The target is the rubrerythrin diiron-binding domain-containing protein from Carboxydothermus, or possibly just one domain of it.

Target sequence: MNLDKLVEMLDKALKDEKEAELFYTEVLKATNDYLVREAFVEARHDEREHIVKISDLYRDLTGKSPVITGVLPEKVTNIKEAVQKAIKGEEAAIRDYLEIINYSTLEKVDRVIYEIRNDEIVHLEKFQALYHTL

The binder is a nanobody, numbered sequentially along its chain, and it starts as: QVQLQESGGGSVQPGGSLTLSCAASGYTFLVLAMGWFRQAPGKENEGVAAILTNKGSTTYADSVKGRFTISRDNAKDTVYLRMNSLKPEDTAIYYCASSTQKDFSPSVSLYWGQGTQVTVSS

Structure prediction before any mutation:
């Protein structure tokens, strides 16, 4: 297991989590629909917690705080399309976290990323259910 | 969101061998563990073998250790159960199952195949 590669994977995960947090915030600005808001508030809260957890792993491995740059919010123009984009984003996150678990030989990384991946699966299921109501 | 298809069941004499396969399709990136359960007539489901798709770690029921081997094709979403030295007690319907979690037990939500019959008789 190459430590520098693992750190790169965590960096990418941090950028992706921040992108999701910003995107979910844009969805929340764009609608008053109770069901949509309930799903996205919960997911955004979890994404914020994931950023903290992955940043802690990054500091444990490198002795430095991560720097999250180059992340811009995605514009929301259609709520149904935004939910579909959220679904695809969660699918990608689940794949990427599985890749981290497969690559890492460190028990702490595996335990933390496993918990984060479980949250993303819950998000996927809720977004899929939401999509069918729209 | 995960479909499982078993194959390889059948009848053999005691001491014989069979290999079961289970192919996963659909949202296979959700799968973290795969394995087999079996149910003999009048008995509860028994876990037989499981493999973690991420690390390849395996577990076996005591009754099959040394006789059965679970493996995974890394290029495919397929697991295999090679069953050697089969006994009449191994007669059962074998069900492939998959989990989104590391825990592979009936106490968690599992995706199930339809089952394949294995019969060991003289």
């Amino acid at each position: 297991m190459n430590l520098d590669k693992l750190v790169e994977m965590l960096d990418k995960a941090l950028k992706d989590e921040k992108e999701a947090e910003l995107f979910y915030t844009e969805v929340l600005k764009a609608t008053n629909d109770y069901l949509v808001r309930e799903a996205f508030v919960e997911a955004r809260h979890d994404e914020r917690e994931h950023i903290v957890k992955i940043s802690d792993l990054y500091r444990d491995l490198t002795g430095k705080s991560p720097v999250i740059t180059g992340v811009l919010p995605e514009k929301v123009t259609n709520i149904k399309e935004a939910v579909q984009k959220a679904i695809k984003g969660e699918e990608a996150a689940i794949r990427d976290y599985l890749e981290i678990i497969n690559y890492s030989t460190l028990e702490k990384v595996d335990r933390v990323i496993y918990e984060i991946r479980n949250d993303e699966i819950v998000h996927l299921e809720k977004f899929q259910a939401l999509y069918h109501t729209l | 969101q995960v479909q499982l298809q078993e194959s390889g069941g059948g009848s053999v004499q005691p001491g014989g061998s069979l290999t079961l396969s289970c192919a996963a399709s659909g949202y296979t990136f959700l799968v973290l563990a795969m394995g087999w359960f079996r149910q003999a007539p009048g008995k509860e489901n028994e876990g037989v073998a499981a493999i973690l798709t991420n690390k390849g770690s395996t577990t076996y029921a005591d009754s099959v250790k040394g006789r059965f081997t679970i493996s995974r094709d890394n290029a495919k979403d397929t697991v295999y159960l090679r069953m050697n030295s089969l006994k009449p007690e191994d007669t059962a319907i074998y069900y492939c199952a998959s989990s989104t979690q590391k825990d592979f037990s009936p106490s968690v939500s599992l995706y199930w195949g339809q089952g394949t019959q294995v019969t060991v008789s003289s």

The site is almost entirely helical. On the target it combines nonpolar I94, L98, I101, I121 and L124, aromatic Y114, charged E91, R95, D110 and R117, and polar N102, N118 and Q128, plus S104 in a loop. All structures and binding outcomes here are computed, and none has been checked by experiment.

A script picks the changes, and each variant is built on and compared with the best design so far, the incumbent. Changes always refer to the nanobody.

## Variant 1: L52N and N54T

The predicted binding outlook for L52N with N54T is positive, and this pair of CDR2 changes becomes the incumbent. L52 has no lasting contact, while N52 just grazes the target's Y114. T54 keeps the contacts N54 makes with target I101 and N102 and adds L98, plausibly because threonine's methyl group suits that nonpolar patch.

Elsewhere, the binder's L32 gains contact with target R117, and its K102 loses a backbone hydrogen bond to Y114. Neither change can take sole credit.

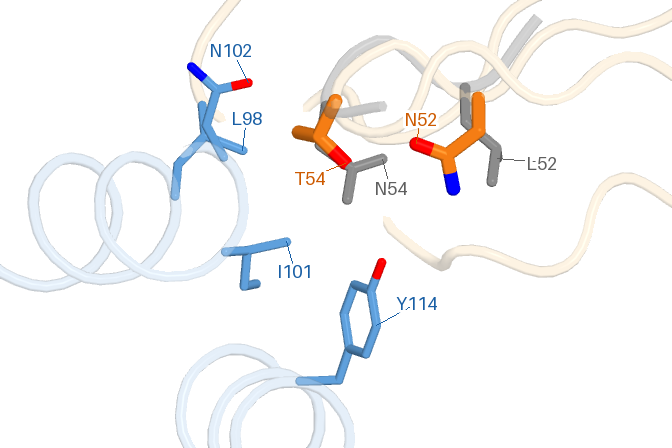
N54T and L52N near target L98, I101, N102 and Y114, with old side chains gray, new ones orange and target residues blue. Each close-up shows one of several predicted models, with close polar atoms joined by dashes; only those that persist from model to model count as bonds in the text.

## Variant 2: L32D and K55R

A note on L32D with K55R: predicted affinity weakens sharply, and no reliable binding pose emerges. In the incumbent, L32 of CDR1 rests against the target's Y114 and R117, where aspartate would put a charge in place of a greasy contact. K55 of CDR2 lies against target I101, hydrogen bonds to the backbone of I101 and S104, and forms a salt bridge with D110. Arginine keeps the charge, but its broader tip may not fit that arrangement.

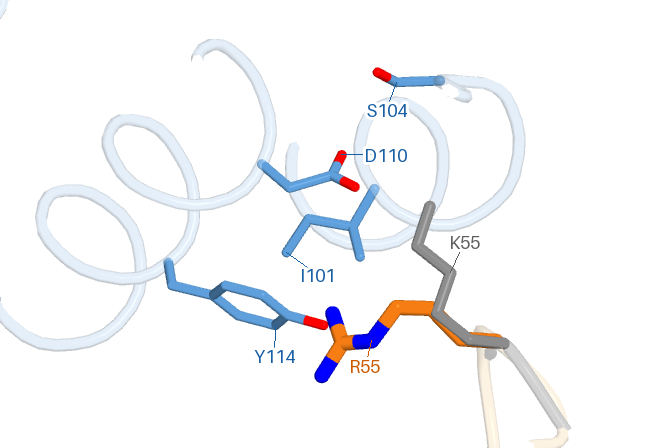
K55R laid onto the incumbent's pose, with target I101, S104, D110 and Y114.

## Variant 3: F29L and N52S

It would seem that F29L with N52S leaves predicted affinity far lower, with the nanobody's placement uncertain. F29 in CDR1 nestles against the target's E91, I94 and R95, while its backbone hydrogen bonds to R117. Leucine is still hydrophobic but lacks the broad, flat ring. Since the binder's N52 makes so little contact, losing that ring is the likelier cause.

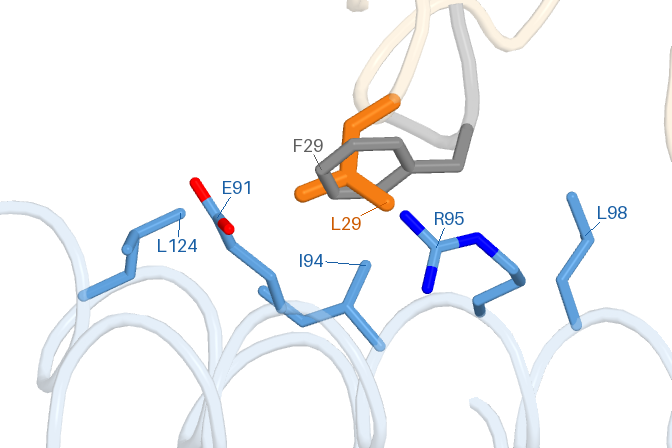
F29L beside target E91, I94, R95, L98 and L124.

## Variant 4: Y27F, L32N and K55R

The Y27F, L32N and K55R variant is predicted to bind much less strongly, and finds no convincing pose. Y27 in CDR1 lies against the target's E91 and L124 and hydrogen bonds to E91. Phenylalanine keeps the ring but drops the hydroxyl. Asparagine makes the contact with target Y114 and R117 polar, and arginine again alters the partner of D110. Any of these could contribute.

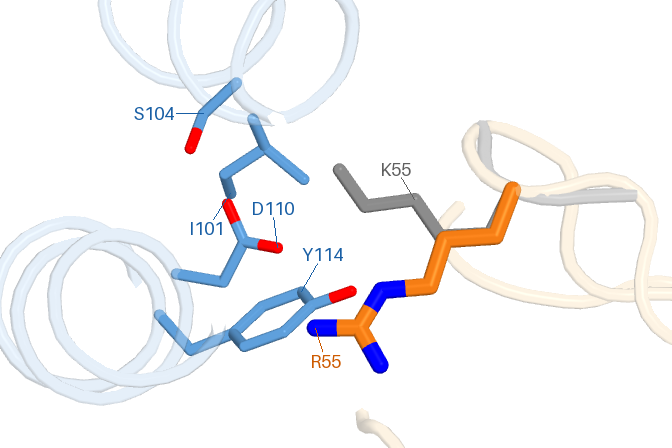
K55R placed on the incumbent's pose, among target I101, S104, D110 and Y114.

## Variant 5: Y27D and L32Y

For Y27D with L32Y, the predicted binding outlook is about neutral, so the incumbent stays. D27 gives up tyrosine's contacts and sets a negative charge near the target's negative E91. Y32 keeps contact with target Y114 but not R117. The binder's K102 regains its backbone hydrogen bond to Y114, while framework residue Q1 loses its bond to target Q128.

The contacts don't readily explain the tie. A ring at 32 may offset a loss at 27, or Y27 may matter less than it appears to.

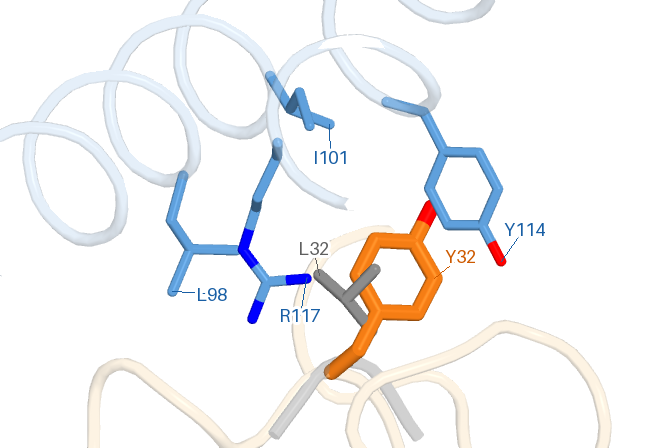
L32Y with target L98, I101, Y114 and R117.

## Variant 6: F29Y, L32F and K55R

Combining F29Y, L32F and K55R greatly weakens predicted affinity, and the model cannot settle on a pose. Tyrosine adds a hydroxyl to the ring that meets the target's E91, I94 and R95, which may crowd it or be hard to satisfy. Arginine may disturb the bonds around target D110. Since a ring at 32 is tolerated in variant 5, L32F is the least obvious suspect.

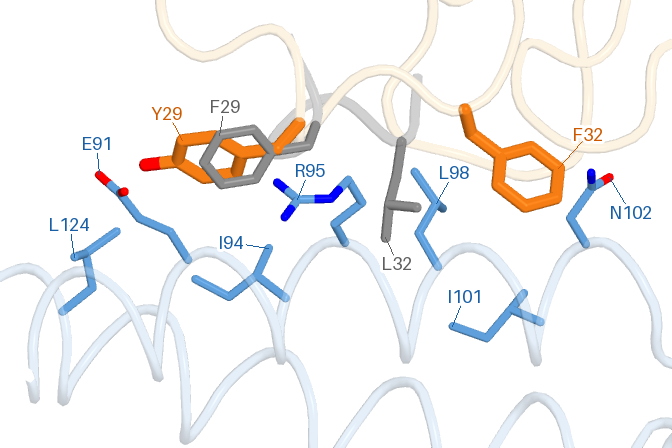
F29Y and L32F among target E91, I94, R95, L98, I101, N102 and L124.

## Variant 7: V31I, L32F and F104L

V31I, L32F and F104L appear to leave predicted affinity higher, and all three are carried into the new incumbent. Where L32 meets the target's Y114 and R117, F32 spans L98, I101 and Y114, so the larger ring seems to cover the hydrophobic patch more fully. I31 in CDR1, like the valine before it, only brushes target L98 and R117. The binder's position 104, in CDR3, makes no lasting contact with either side chain.

Also in CDR3, Q101 gains hydrogen bonds to target Y114 and N118, and K102 recovers its backbone bond to Y114. F32 is the most visible explanation, though it is not tested alone.

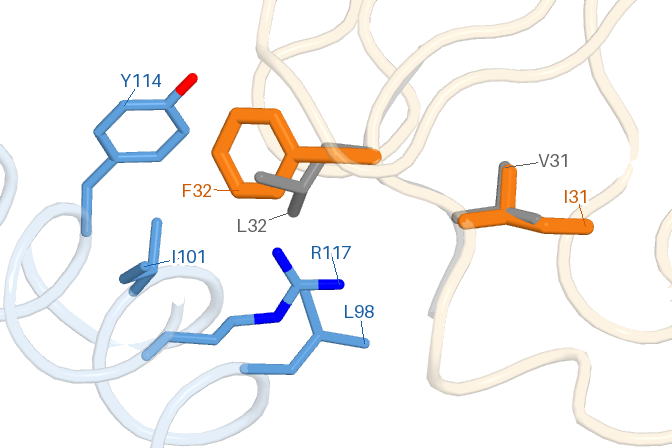
L32F and V31I beside target L98, I101, Y114 and R117.

## Variant 8: Y27H, F29S and F32L

The Y27H, F29S and F32L variant is expected to bind far less strongly, and has no dependable pose. Three CDR1 side chains shrink at once. Histidine may not reach the target's E91 as tyrosine does, serine leaves I94 and R95 without their ring, and leucine probably gives back the coverage of L98 and I101. Leucine serves at 32 in earlier designs, so that reversal alone is unlikely to explain the drop.

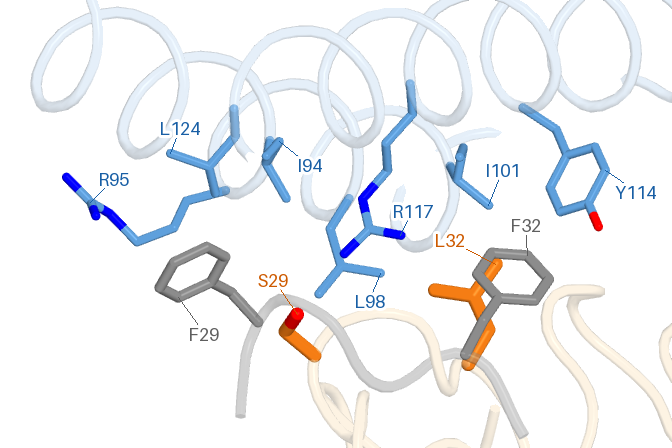
F29S and F32L with target I94, R95, L98, I101, Y114, R117 and L124.

## Variant 9: F29I, F32H and T54L

The computed binding outlook for F29I, F32H and T54L is strongly negative, with no clear docking position. Isoleucine puts a branched side chain where a flat ring meets the target's E91, I94 and R95. Histidine offers target L98, I101 and Y114 a smaller, more polar ring. Leucine may be too bulky for threonine's place beside L98, I101 and N102.

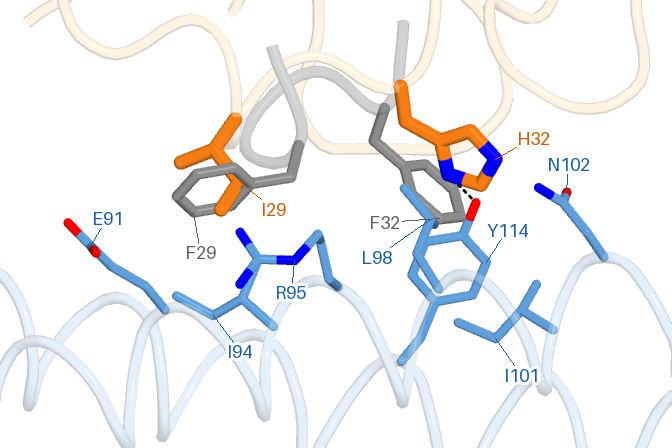
F29I and F32H near target E91, I94, R95, L98, I101, N102 and Y114.

## Variant 10: Y27E and K102T

Note that Y27E with K102T cuts predicted affinity steeply, leaving the pose in doubt. Glutamate swaps the hydrogen bond to the target's E91 for possible repulsion, but aspartate is tolerated here in variant 5, so charge alone is an incomplete explanation. The binder's K102 lies along target Y114 and bonds to it through its own backbone. Short, branched threonine may lose that contact or shift CDR3.

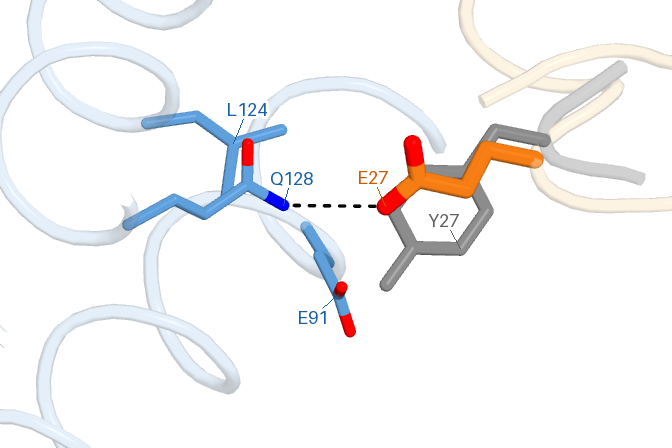
Y27E with target E91, L124 and Q128.

## Variant 11: F29S and K102V

It would seem that F29S with K102V leaves modelled affinity much lower, and no trustworthy pose is found. Serine cannot cover the target's E91, I94 and R95 as phenylalanine does. Valine is nonpolar but lacks lysine's reach along target Y114. The backbone atoms that form hydrogen bonds remain at both positions, but they may depend on the side chains to hold them in place.

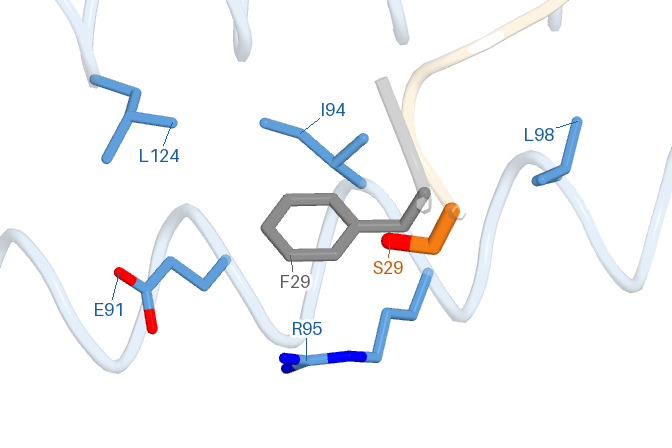
F29S laid onto the incumbent's pose, with target E91, I94, R95, L98 and L124.

## Variant 12: F29Y and I31Y

The F29Y and I31Y variant probably binds far less strongly, according to a prediction that cannot place it with any assurance. Tyrosine again adds a hydroxyl to the ring facing the target's E91, I94 and R95. I31 only skims target L98 and R117, but light contact need not mean spare room, and a large ring there could distort CDR1.

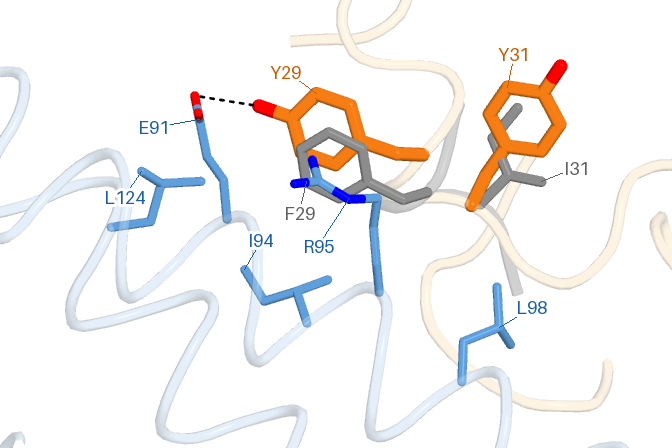
F29Y and I31Y beside target E91, I94, R95, L98 and L124.

## Variant 13: F32P, T54N and Q101H

For F32P, T54N and Q101H, the predicted outlook is much poorer, and the binding mode is unresolved. Proline removes the ring from the target's L98, I101 and Y114 and constrains the CDR1 backbone. Histidine may not reproduce glutamine's hydrogen bonds to target Y114 and N118. T54N merely restores the starting residue, which touches target I101 and N102, so the other changes seem likelier causes.

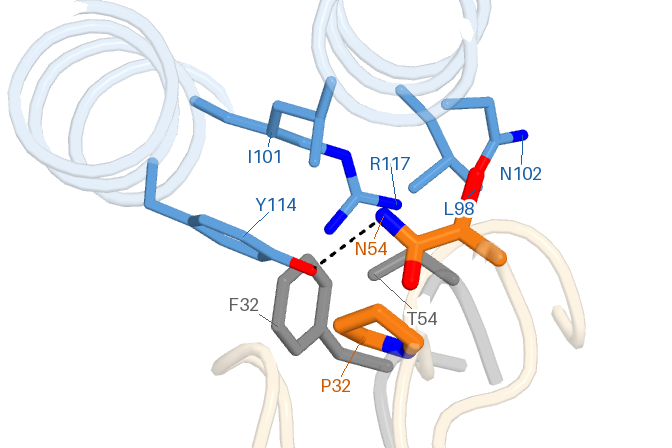
F32P and T54N with target L98, I101, N102, Y114 and R117.

## Variant 14: Y27T and F29Y

Y27T with F29Y weakens predicted affinity severely and yields no credible pose. Threonine has a hydroxyl, but is probably too short to reach the target's E91 and L124 as tyrosine does. F29Y, next to target I94 and R95, has now accompanied a large drop with several different partners. That suggests even an added hydroxyl is unwelcome there, without proving it.

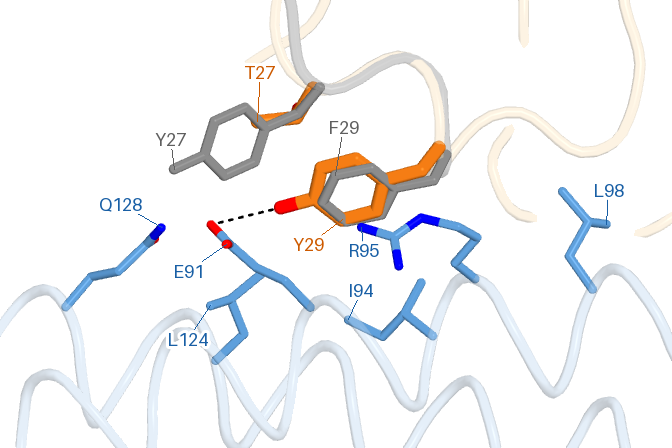
F29Y and Y27T near target E91, I94, R95, L98, L124 and Q128.

## Variant 15: I31M, F32Q and Q101S

I31M, F32Q and Q101S look to leave computed affinity far lower, with no well-defined complex. Glutamine at 32 presents a polar amide to the target's L98, I101 and Y114. Serine at the binder's position 101 is probably too short to bridge target Y114 and N118. Methionine alters only a glancing contact with L98 and R117, so its part is unclear.

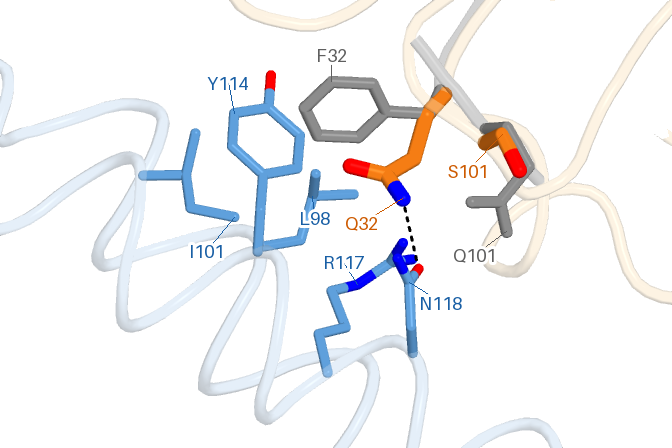
F32Q and Q101S beside target L98, I101, Y114, R117 and N118.

## Variant 16: F29N and K55R

The F29N and K55R variant is predicted to bind much more weakly, and its position on the target is uncertain. Asparagine replaces the ring against the target's E91, I94 and R95 with a small polar group. Arginine may again fit poorly between target D110 and the backbone of I101 and S104, though F29N could account for the loss by itself.

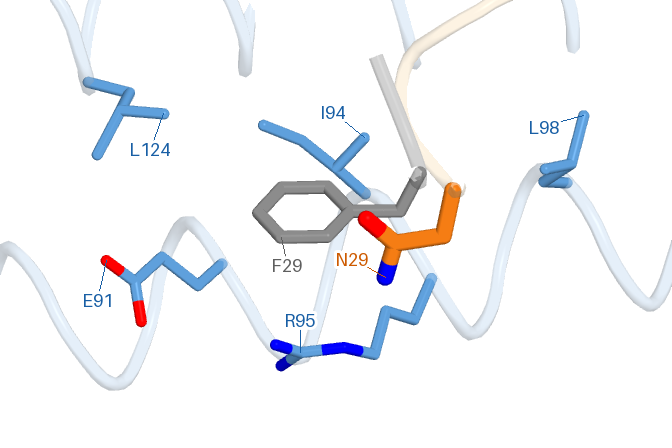
F29N placed on the incumbent's pose, with target E91, I94, R95, L98 and L124.

## Variant 17: L30I, T54L and K55Y

The modelled binding outlook for L30I, T54L and K55Y is strongly negative, with no reliable pose. L30 in CDR1 sits against the target's I94 and I121, and its backbone bonds to R117. Isoleucine branches closer to that backbone and may disturb it. Leucine adds bulk beside target L98, I101 and N102, while tyrosine removes the positive charge that pairs with D110.

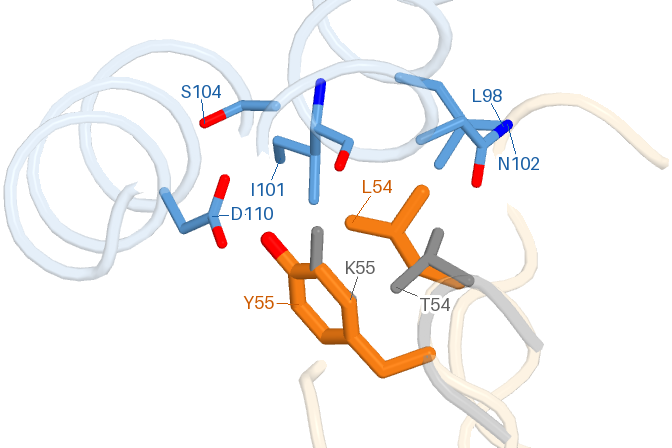
K55Y and T54L laid onto the incumbent's pose, with target L98, I101, N102, S104 and D110.

## The resulting design

The best design overall is variant 7, which carries V31I, L32F, L52N, N54T and F104L. It is predicted to bind far better than the start, and its interface is modelled with confidence.

Its sequence is: QVQLQESGGGSVQPGGSLTLSCAASGYTFLIFAMGWFRQAPGKENEGVAAINTTKGSTTYADSVKGRFTISRDNAKDTVYLRMNSLKPEDTAIYYCASSTQKDLSPSVSLYWGQGTQVTVSS

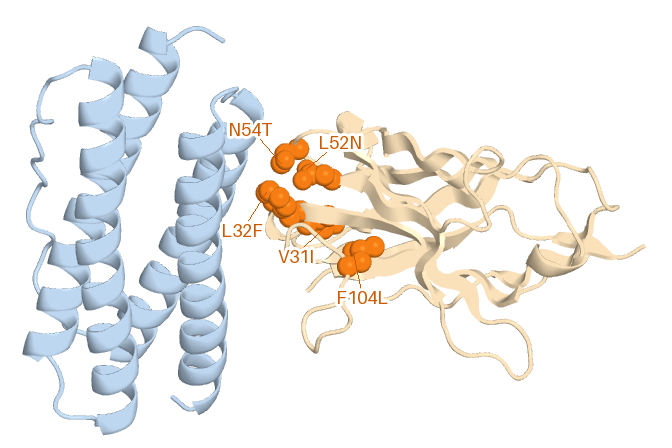
The final complex, with the target pale blue, the binder pale orange and side chains that differ from the start as orange spheres.

## What this target wants

The predictions favor a hydrophobic CDR1 laid across the target's helices. That means F29 against E91, I94 and R95, L30 against I94 and I121, and F32 over L98, I101 and Y114. Every variant that replaces F29 fares far worse, while position 32 can also take leucine or tyrosine. Y27 supplies a ring and a hydrogen bond to target E91, but can be replaced in at least one setting.

In CDR2, they favor compact T54 beside target L98, I101 and N102, and K55 to pair with D110 and the nearby backbone. In CDR3, they favor Q101 bonding to target Y114 and N118, and the long K102 along Y114. The backbones of the binder's F29, L30 and T100 all hydrogen bond to target R117, so loop shape probably matters too.

Because changes always come in groups, the warnings are inferences. The predictions argue against replacing F29, putting small polar residues or proline at 32, adding bulk at 54, shortening the binder's Q101 or K102, or exchanging K55, even for arginine.